# Nanobody mutations against a DUF4440 protein

The target is a DUF4440 domain-containing protein from Actinomycetes.

Target sequence: MSQTVQEFFDLSEAAWIAGDADAVAELYTADATVVTSGAALRSRAEIRQFFKTGFAGPLKGSAPLDRQESIRYAGADVAIVSSTSGIRMAGEPEVPADRIRRATWVLTREGDHWLAAAYHNSPA

Starting nanobody, numbered sequentially: EVQLVESGGRLVRTGGSLRLSCAASGFISDILIIGWFRQAPGKEREVVAAIIIQFTIIWHADFVKGRFTISRDNAKNTVYLQMNSLKPEDTAVYYCAALSRSKSSGPDDILYWGQGTQVTVSS

Here is the predicted structure of the unmutated complex.
Amino acid sequence: MSQTVQEFFDLSEAAWIAGDADAVAELYTADATVVTSGAALRSRAEIRQFFKTGFAGPLKGSAPLDRQESIRYAGADVAIVSSTSGIRMAGEPEVPADRIRRATWVLTREGDHWLAAAYHNSPA
Amino acid sequence: EVQLVESGGRLVRTGGSLRLSCAASGFISDILIIGWFRQAPGKEREVVAAIIIQFTIIWHADFVKGRFTISRDNAKNTVYLQMNSLKPEDTAVYYCAALSRSKSSGPDDILYWGQGTQVTVSS
Repeated sequence: MSQTVQEFFDLSEAAWIAGDADAVAELYTADATVVTSGAALRSRAEIRQFFKTGFAGPLKGSAPLDRQESIRYAGADVAIVSSTSGIRMAGEPEVPADRIRRATWVLTREGDHWLAAAYHNSPA
Repeated sequence: EVQLVESGGRLVRTGGSLRLSCAASGFISDILIIGWFRQAPGKEREVVAAIIIQFTIIWHADFVKGRFTISRDNAKNTVYLQMNSLKPEDTAVYYCAALSRSKSSGPDDILYWGQGTQVTVSS
């Protein structure tokens, strides 16, 4: 069944907390881009490998912070989401202030699902 | 591609300190994660510390927390491992490794390794 933009974010959080790189990657379009701090992932395959490597070491036991602050629709099949984001590392009570970021997501609807086509963040 | 060259490994006494360096060259703008692994004789390679460049996150394995510190000098494209309070069990070959963007379809093809540098900690 078709689901909401909020449900995309719920699935993304669950996949990350589970440490499931395949599940995370499947939430992105095949040619999705993820851009942060001058580094870019340019496909679902690169996203999968990044999280596979991350969950095997430095991201093990981490949790995402993504607090959606606005959702704007560009027609029926595109959502533009602004959020506050960060990564809570294993053992941290919260994401430290100096690692809080501002993010923009571009989601596209494909069939019954929202997928991320683009993600960009920068320091807050 | 990416080339990684380690240096600084040597013999030190228990309780001593040592700094390892890893110089990165080639397509360094493609590096997403860079860090240090080690392999002791007869043991599997294990991750020691890493920098997730994507999120500006520094991470250390629990067995080295408080003793080892990873850092990066962007101007020199060099990553360091400062090792303090060394113990005989820290004896290993230390490898610099990087996860880089790849045009290859295989996930293991995007992990690059240096040649390693030997650290020996004597009693």

All structures and binding changes come from a model's prediction of each variant's interface, not from measurement.

## Design 1

Q: How does Arg101Lys, in the binder's CDR3, compare with the start?

A: It ranks lower, so the start is kept. Binder Arg101 hydrogen-bonds to the backbone of target Ala40 and lies against Arg42 and Glu46. The lysine variant cannot be placed reliably, suggesting that arginine's reach and hydrogen bonding matter beyond its charge.

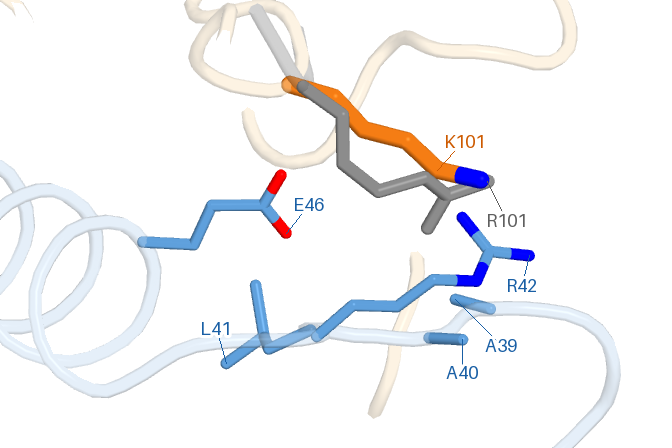
Arg101Lys near target Ala40, Arg42 and Glu46, with the old side chain gray, the new one orange and target residues blue. In every panel, a dashed line is a polar contact in that particular model; some don't hold up in repeat predictions, and the text doesn't count them.

## Design 2

Q: What does Lys103Leu/Ile110Asn do in CDR3?

A: It gives a better predicted binder, and both mutations carry forward. Position 103 makes no consistent contact before or after, while Asn110 meets target Gln49, where isoleucine had no steady partner. An amide plausibly suits that polar neighbor, but neither mutation is tested alone.

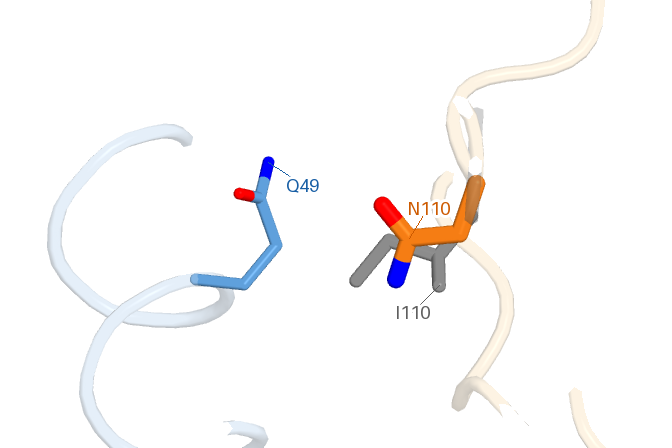
Ile110Asn beside target Gln49.

## Design 3

Q: How does Ile52Trp fare in CDR2?

A: It ranks far lower than the best design so far. Ile52 nestles against target Phe50, Pro58 and Leu59. With tryptophan the binding mode is uncertain; its double ring is probably too large for this hydrophobic patch.

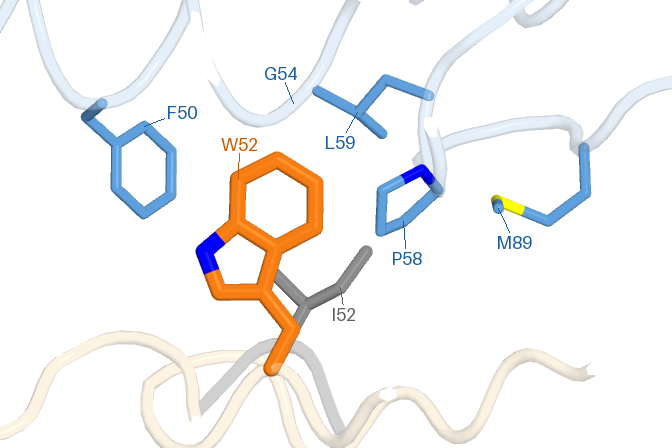
Ile52Trp with target Phe50, Pro58 and Leu59.

## Design 4

Q: What follows from Phe55Leu in CDR2?

A: The rank is about the same, and Phe55 stays. Phenylalanine contacts target Trp16, Phe50 and Ile87, whereas leucine contacts Thr36. The aromatic ring appears dispensable when another hydrophobic side chain replaces it.

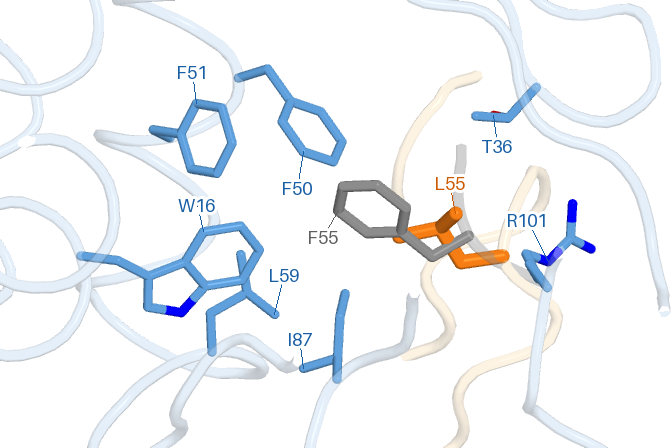
Phe55Leu among target Trp16, Thr36, Phe50 and Ile87.

## Design 5

Q: Where does Ile33Glu/Ser105Thr, spanning CDR1 and CDR3, rank?

A: Far lower. Ile33 rests on target Phe50 and Thr53, while Ser105 only grazes target Ala45. The variant yields no dependable complex. Burying a charge against Phe50 is the likelier problem, though the two mutations are not separated.

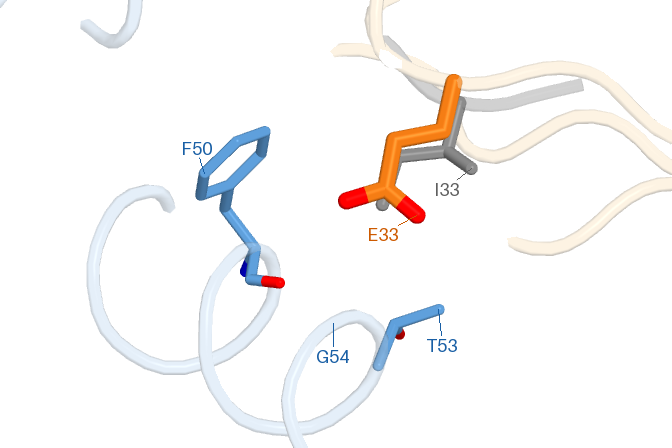
Ile33Glu near target Phe50 and Thr53.

## Design 6

Q: What is the effect of Ile57Phe in CDR2?

A: The result is a poorer predicted binder. Ile57 fits against target Ile87, Met89 and Arg99, and the new contacts cannot be assigned with confidence. Both side chains are hydrophobic, so the ring's size or shape may be the difficulty.

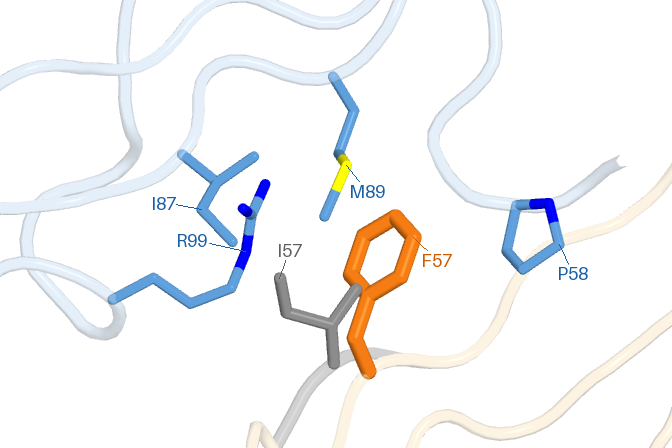
Ile57Phe with target Ile87, Met89 and Arg99.

## Design 7

Q: How does Ala50Leu, also in CDR2, compare?

A: It ranks far lower. The methyl group of Ala50 already touches target Pro58, so there is probably little room for more. With leucine, the model finds no convincing placement.

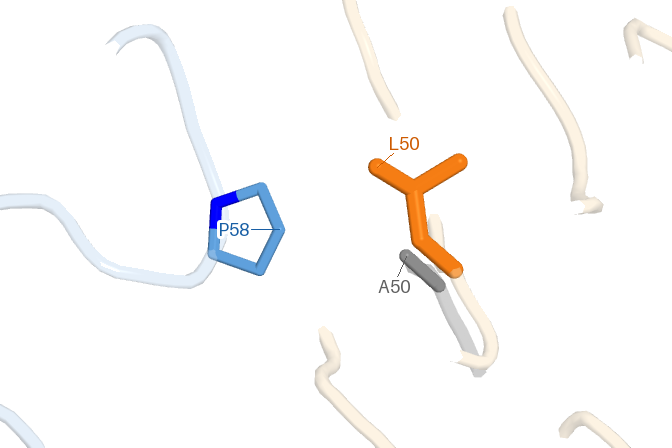
Ala50Leu beside target Pro58.

## Design 8

Q: What happens with Ile53His in CDR2?

A: This design ranks lower. Ile53 sits against target Gly38, whereas histidine only skims the stretch from Thr36 to Ala39. A branched aliphatic side chain may fit over this glycine loop more snugly than a flat, polar ring.

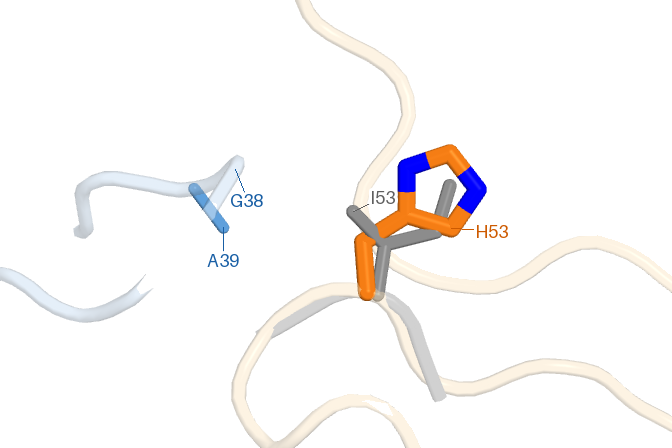
Ile53His near target Gly38 and Ala39.

## Design 9

Q: How does Trp59Val/Leu99Tyr, in CDR2 and CDR3, fare?

A: It is a far poorer predicted binder, leaving Design 2 the best design so far. Trp59 covers target Pro58 and Met89, and Leu99 meets target Gln49, Phe50 and Thr53. The new arrangement is unresolved: valine could leave a gap, tyrosine could crowd the target helix, or both.

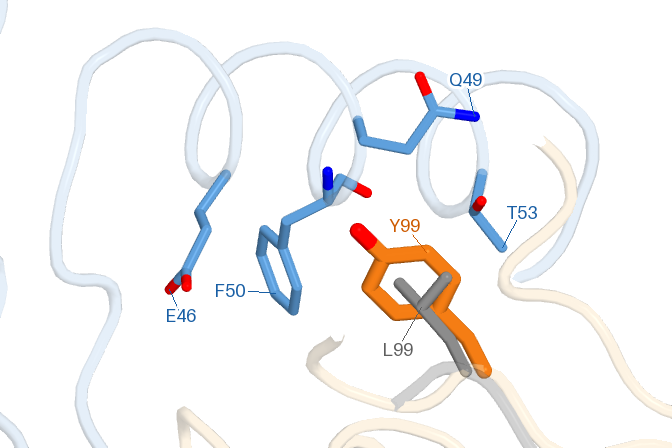
Leu99Tyr with target Gln49, Phe50 and Thr53.

## Design 10

Q: What does Gln54Phe do in CDR2?

A: It ranks higher and is carried forward. Glutamine's side chain hydrogen-bonds to target Thr36 and the Val34 backbone, and touches Ala39, Leu41 and Phe50. Phenylalanine gives up those bonds but keeps the one from its own backbone to Thr36, and extends the packing to Val34, Thr36 and Ala40. Filling this largely nonpolar site seems worth more than the lost bonds.

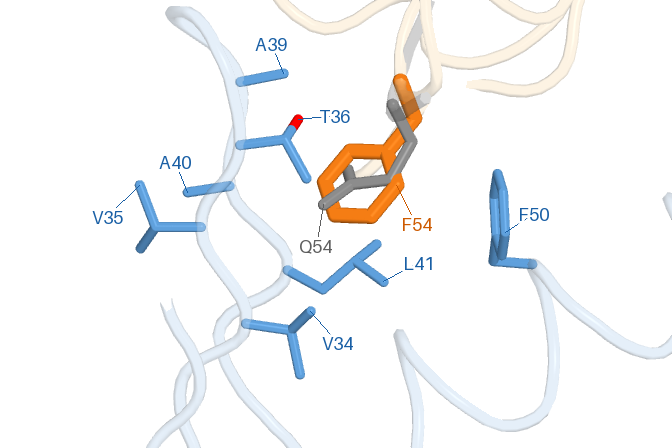
Gln54Phe among target Val34, Thr36, Leu41 and Phe50.

## Design 11

Q: Where does Leu32Phe/Phe55Met, in CDR1 and CDR2, rank?

A: About level with the best design so far, and it is not adopted. Position 32 keeps target Leu41 but loses Phe50; position 55 keeps target Phe50 and Ile87 but loses Trp16. Binder Arg101 gains a salt bridge to target Glu46. These hydrophobic swaps seem tolerated together, though their effects could cancel.

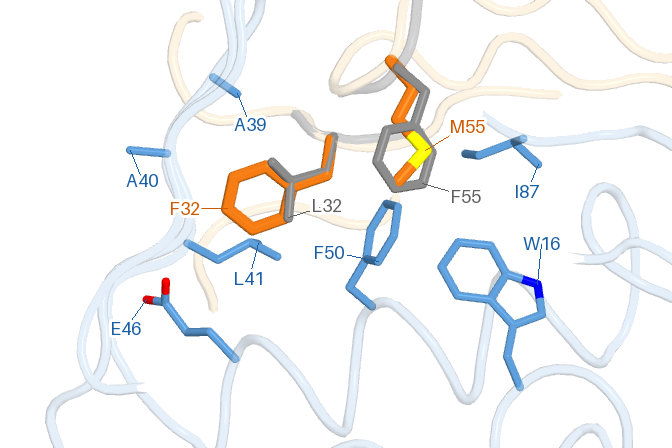
Leu32Phe/Phe55Met with target Trp16, Leu41, Phe50 and Ile87.

## Design 12

Q: What follows from Trp59Leu in CDR2?

A: A poorer predicted binder. Tryptophan spans target Gly57, Pro58 and Met89, but leucine reaches only Pro58, and binder Ile33 also loses target Thr53. The broad ring apparently bridges two target loops as a smaller side chain cannot.

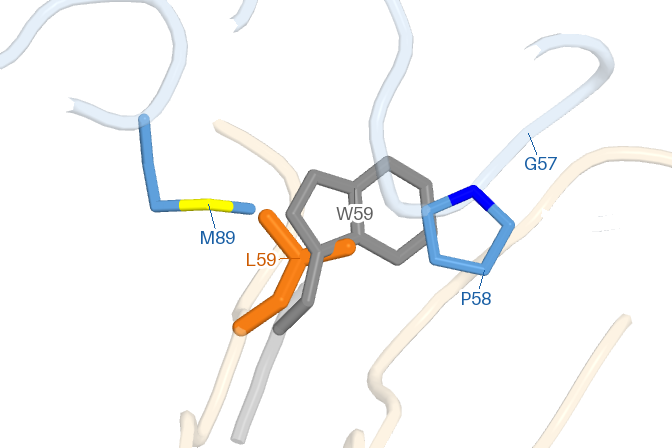
Trp59Leu near target Gly57, Pro58 and Met89.

## Design 13

Q: How does Asp109Ser in CDR3 compare?

A: The rank hardly moves, and Asp109 stays. Neither side chain holds a steady contact with the target, which may explain the indifference. Binder Phe55 newly touches target Phe51, without evident benefit.

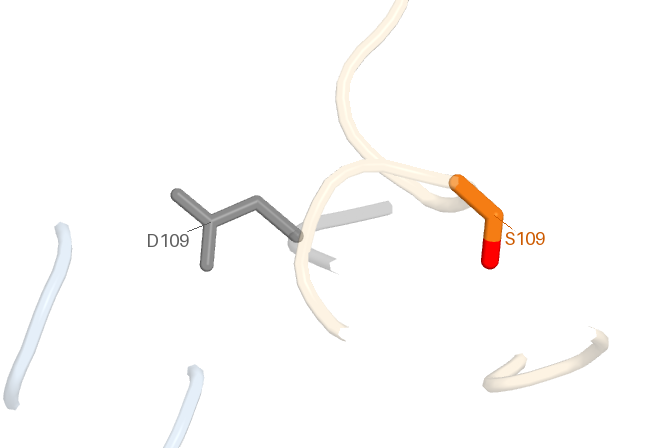
Asp109Ser, with the old binder overlaid on the new pose and no target residue near enough to draw.

## Design 14

Q: What is the effect of Phe54Ile/Thr56Asp in CDR2?

A: The pair ranks higher, and both mutations are kept. Ile54 loses target Val34 but retains the other packing and the backbone bond to Thr36. Asp56, like threonine, only brushes target Arg99 and Arg101, though its negative charge may suit them. Elsewhere, binder Ile53 and Asn110 regain contact with target Gly38 and Gln49, respectively. Neither mutation can be credited alone.

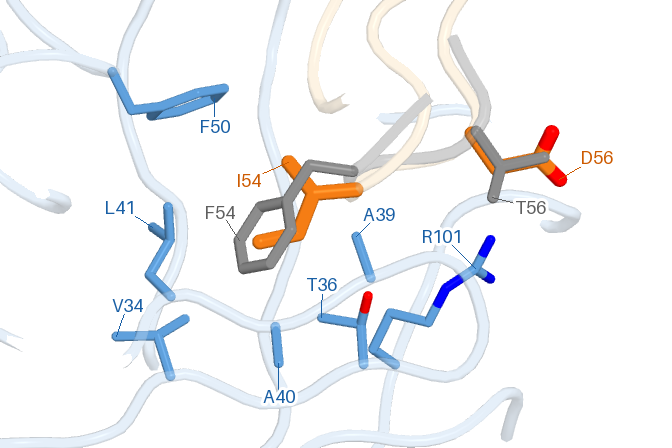
Phe54Ile/Thr56Asp with target Thr36, Leu41, Phe50 and Arg101.

## Design 15

Q: What happens with Ser102Thr in CDR3?

A: It is a better predicted binder and becomes the best design so far. Serine grazes target Glu46 and threonine has no consistent partner, so direct contacts do not explain the gain. The effect may be indirect: binder Leu103 now meets target Gln49, and binder Phe55 trades target Trp16 for Thr36.

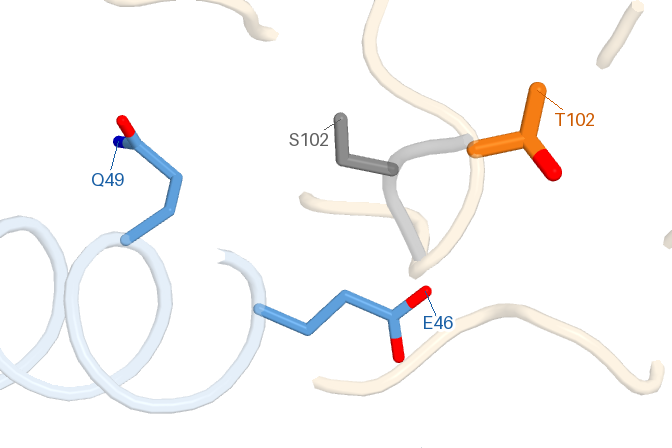
Ser102Thr near target Glu46 and Gln49.

## Design 16

Q: How does Ala50Lys/Leu103Ile, in CDR2 and CDR3, fare?

A: It ranks far lower. Ala50 and Leu103 contact target Pro58 and Gln49, respectively, and the variant has no trustworthy predicted fit. Crowding at position 50 would agree with Ala50Leu, though Leu103Ile may contribute.

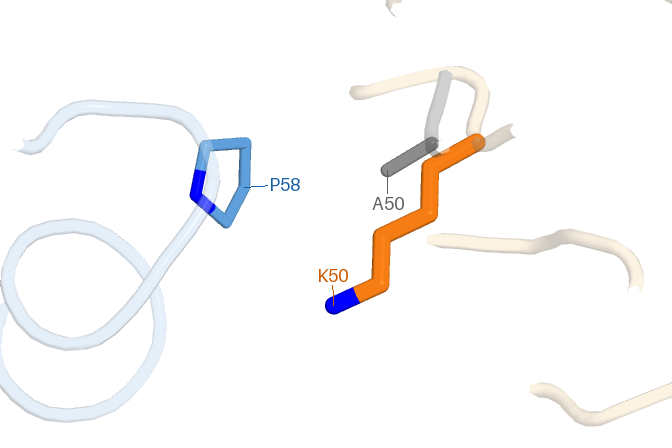
Ala50Lys beside target Pro58.

## Design 17

Q: What does Leu32Asp/Asp109Ser do in CDR1 and CDR3?

A: It makes a far poorer predicted binder. Leu32 lies against target Leu41 and Phe50, which aspartate scarcely reaches. Binder Arg101 gains a hydrogen bond to the target's Ala40 backbone but loses its salt bridge to Glu46, and position 109 loses a glancing contact with target Gln49. Since Asp109Ser alone changes little, the likely cause is the charge placed at a hydrophobic patch.

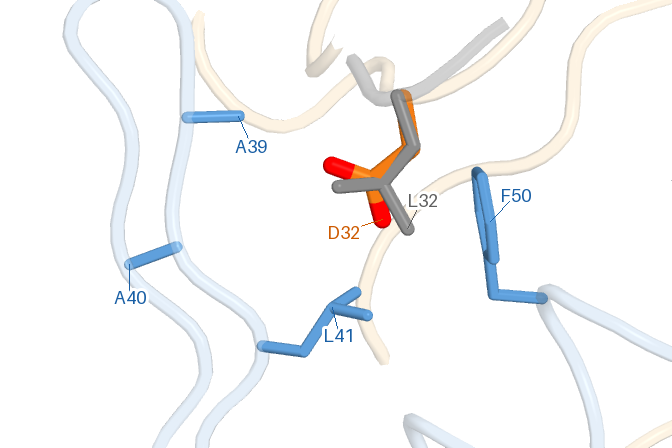
Leu32Asp near target Leu41 and Phe50.

## What the target wants

Design 15 is the best overall and ranks far higher than the start, carrying Gln54Ile/Thr56Asp/Ser102Thr/Lys103Leu/Ile110Asn.

Final sequence: EVQLVESGGRLVRTGGSLRLSCAASGFISDILIIGWFRQAPGKEREVVAAIIIIFDIIWHADFVKGRFTISRDNAKNTVYLQMNSLKPEDTAVYYCAALSRTLSSGPDDNLYWGQGTQVTVSS

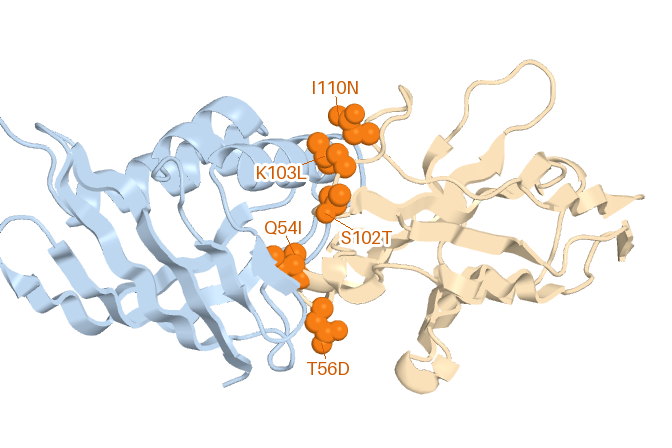
The final complex, with the target pale blue, the binder pale orange and side chains that differ from the start as orange spheres.

The predictions favor hydrophobic side chains around target Phe50, supplied by binder Leu32, Ile33, Ile52, Ile54, Phe55 and Leu99. Position 54 does well with phenylalanine or isoleucine, its backbone bonded to target Thr36, and position 55 tolerates other nonpolar residues. Around target Pro58 and Met89, size appears to matter: small Ala50, branched Ile52 and Ile57, and broad Trp59. Ile53 is preferred over histidine against target Gly38.

The favored polar contacts pair binder Asp56 with target Arg101 and binder Arg101 with target Glu46, both salt bridges in the final model, while binder Asn110 hydrogen-bonds to target Gln49. Threonine is favored at 102 for reasons that remain unclear.

The predictions argue against acidic residues at binder positions 32 and probably 33, extra bulk at 50, 52 or 57, a smaller side chain at 59, and lysine at 101.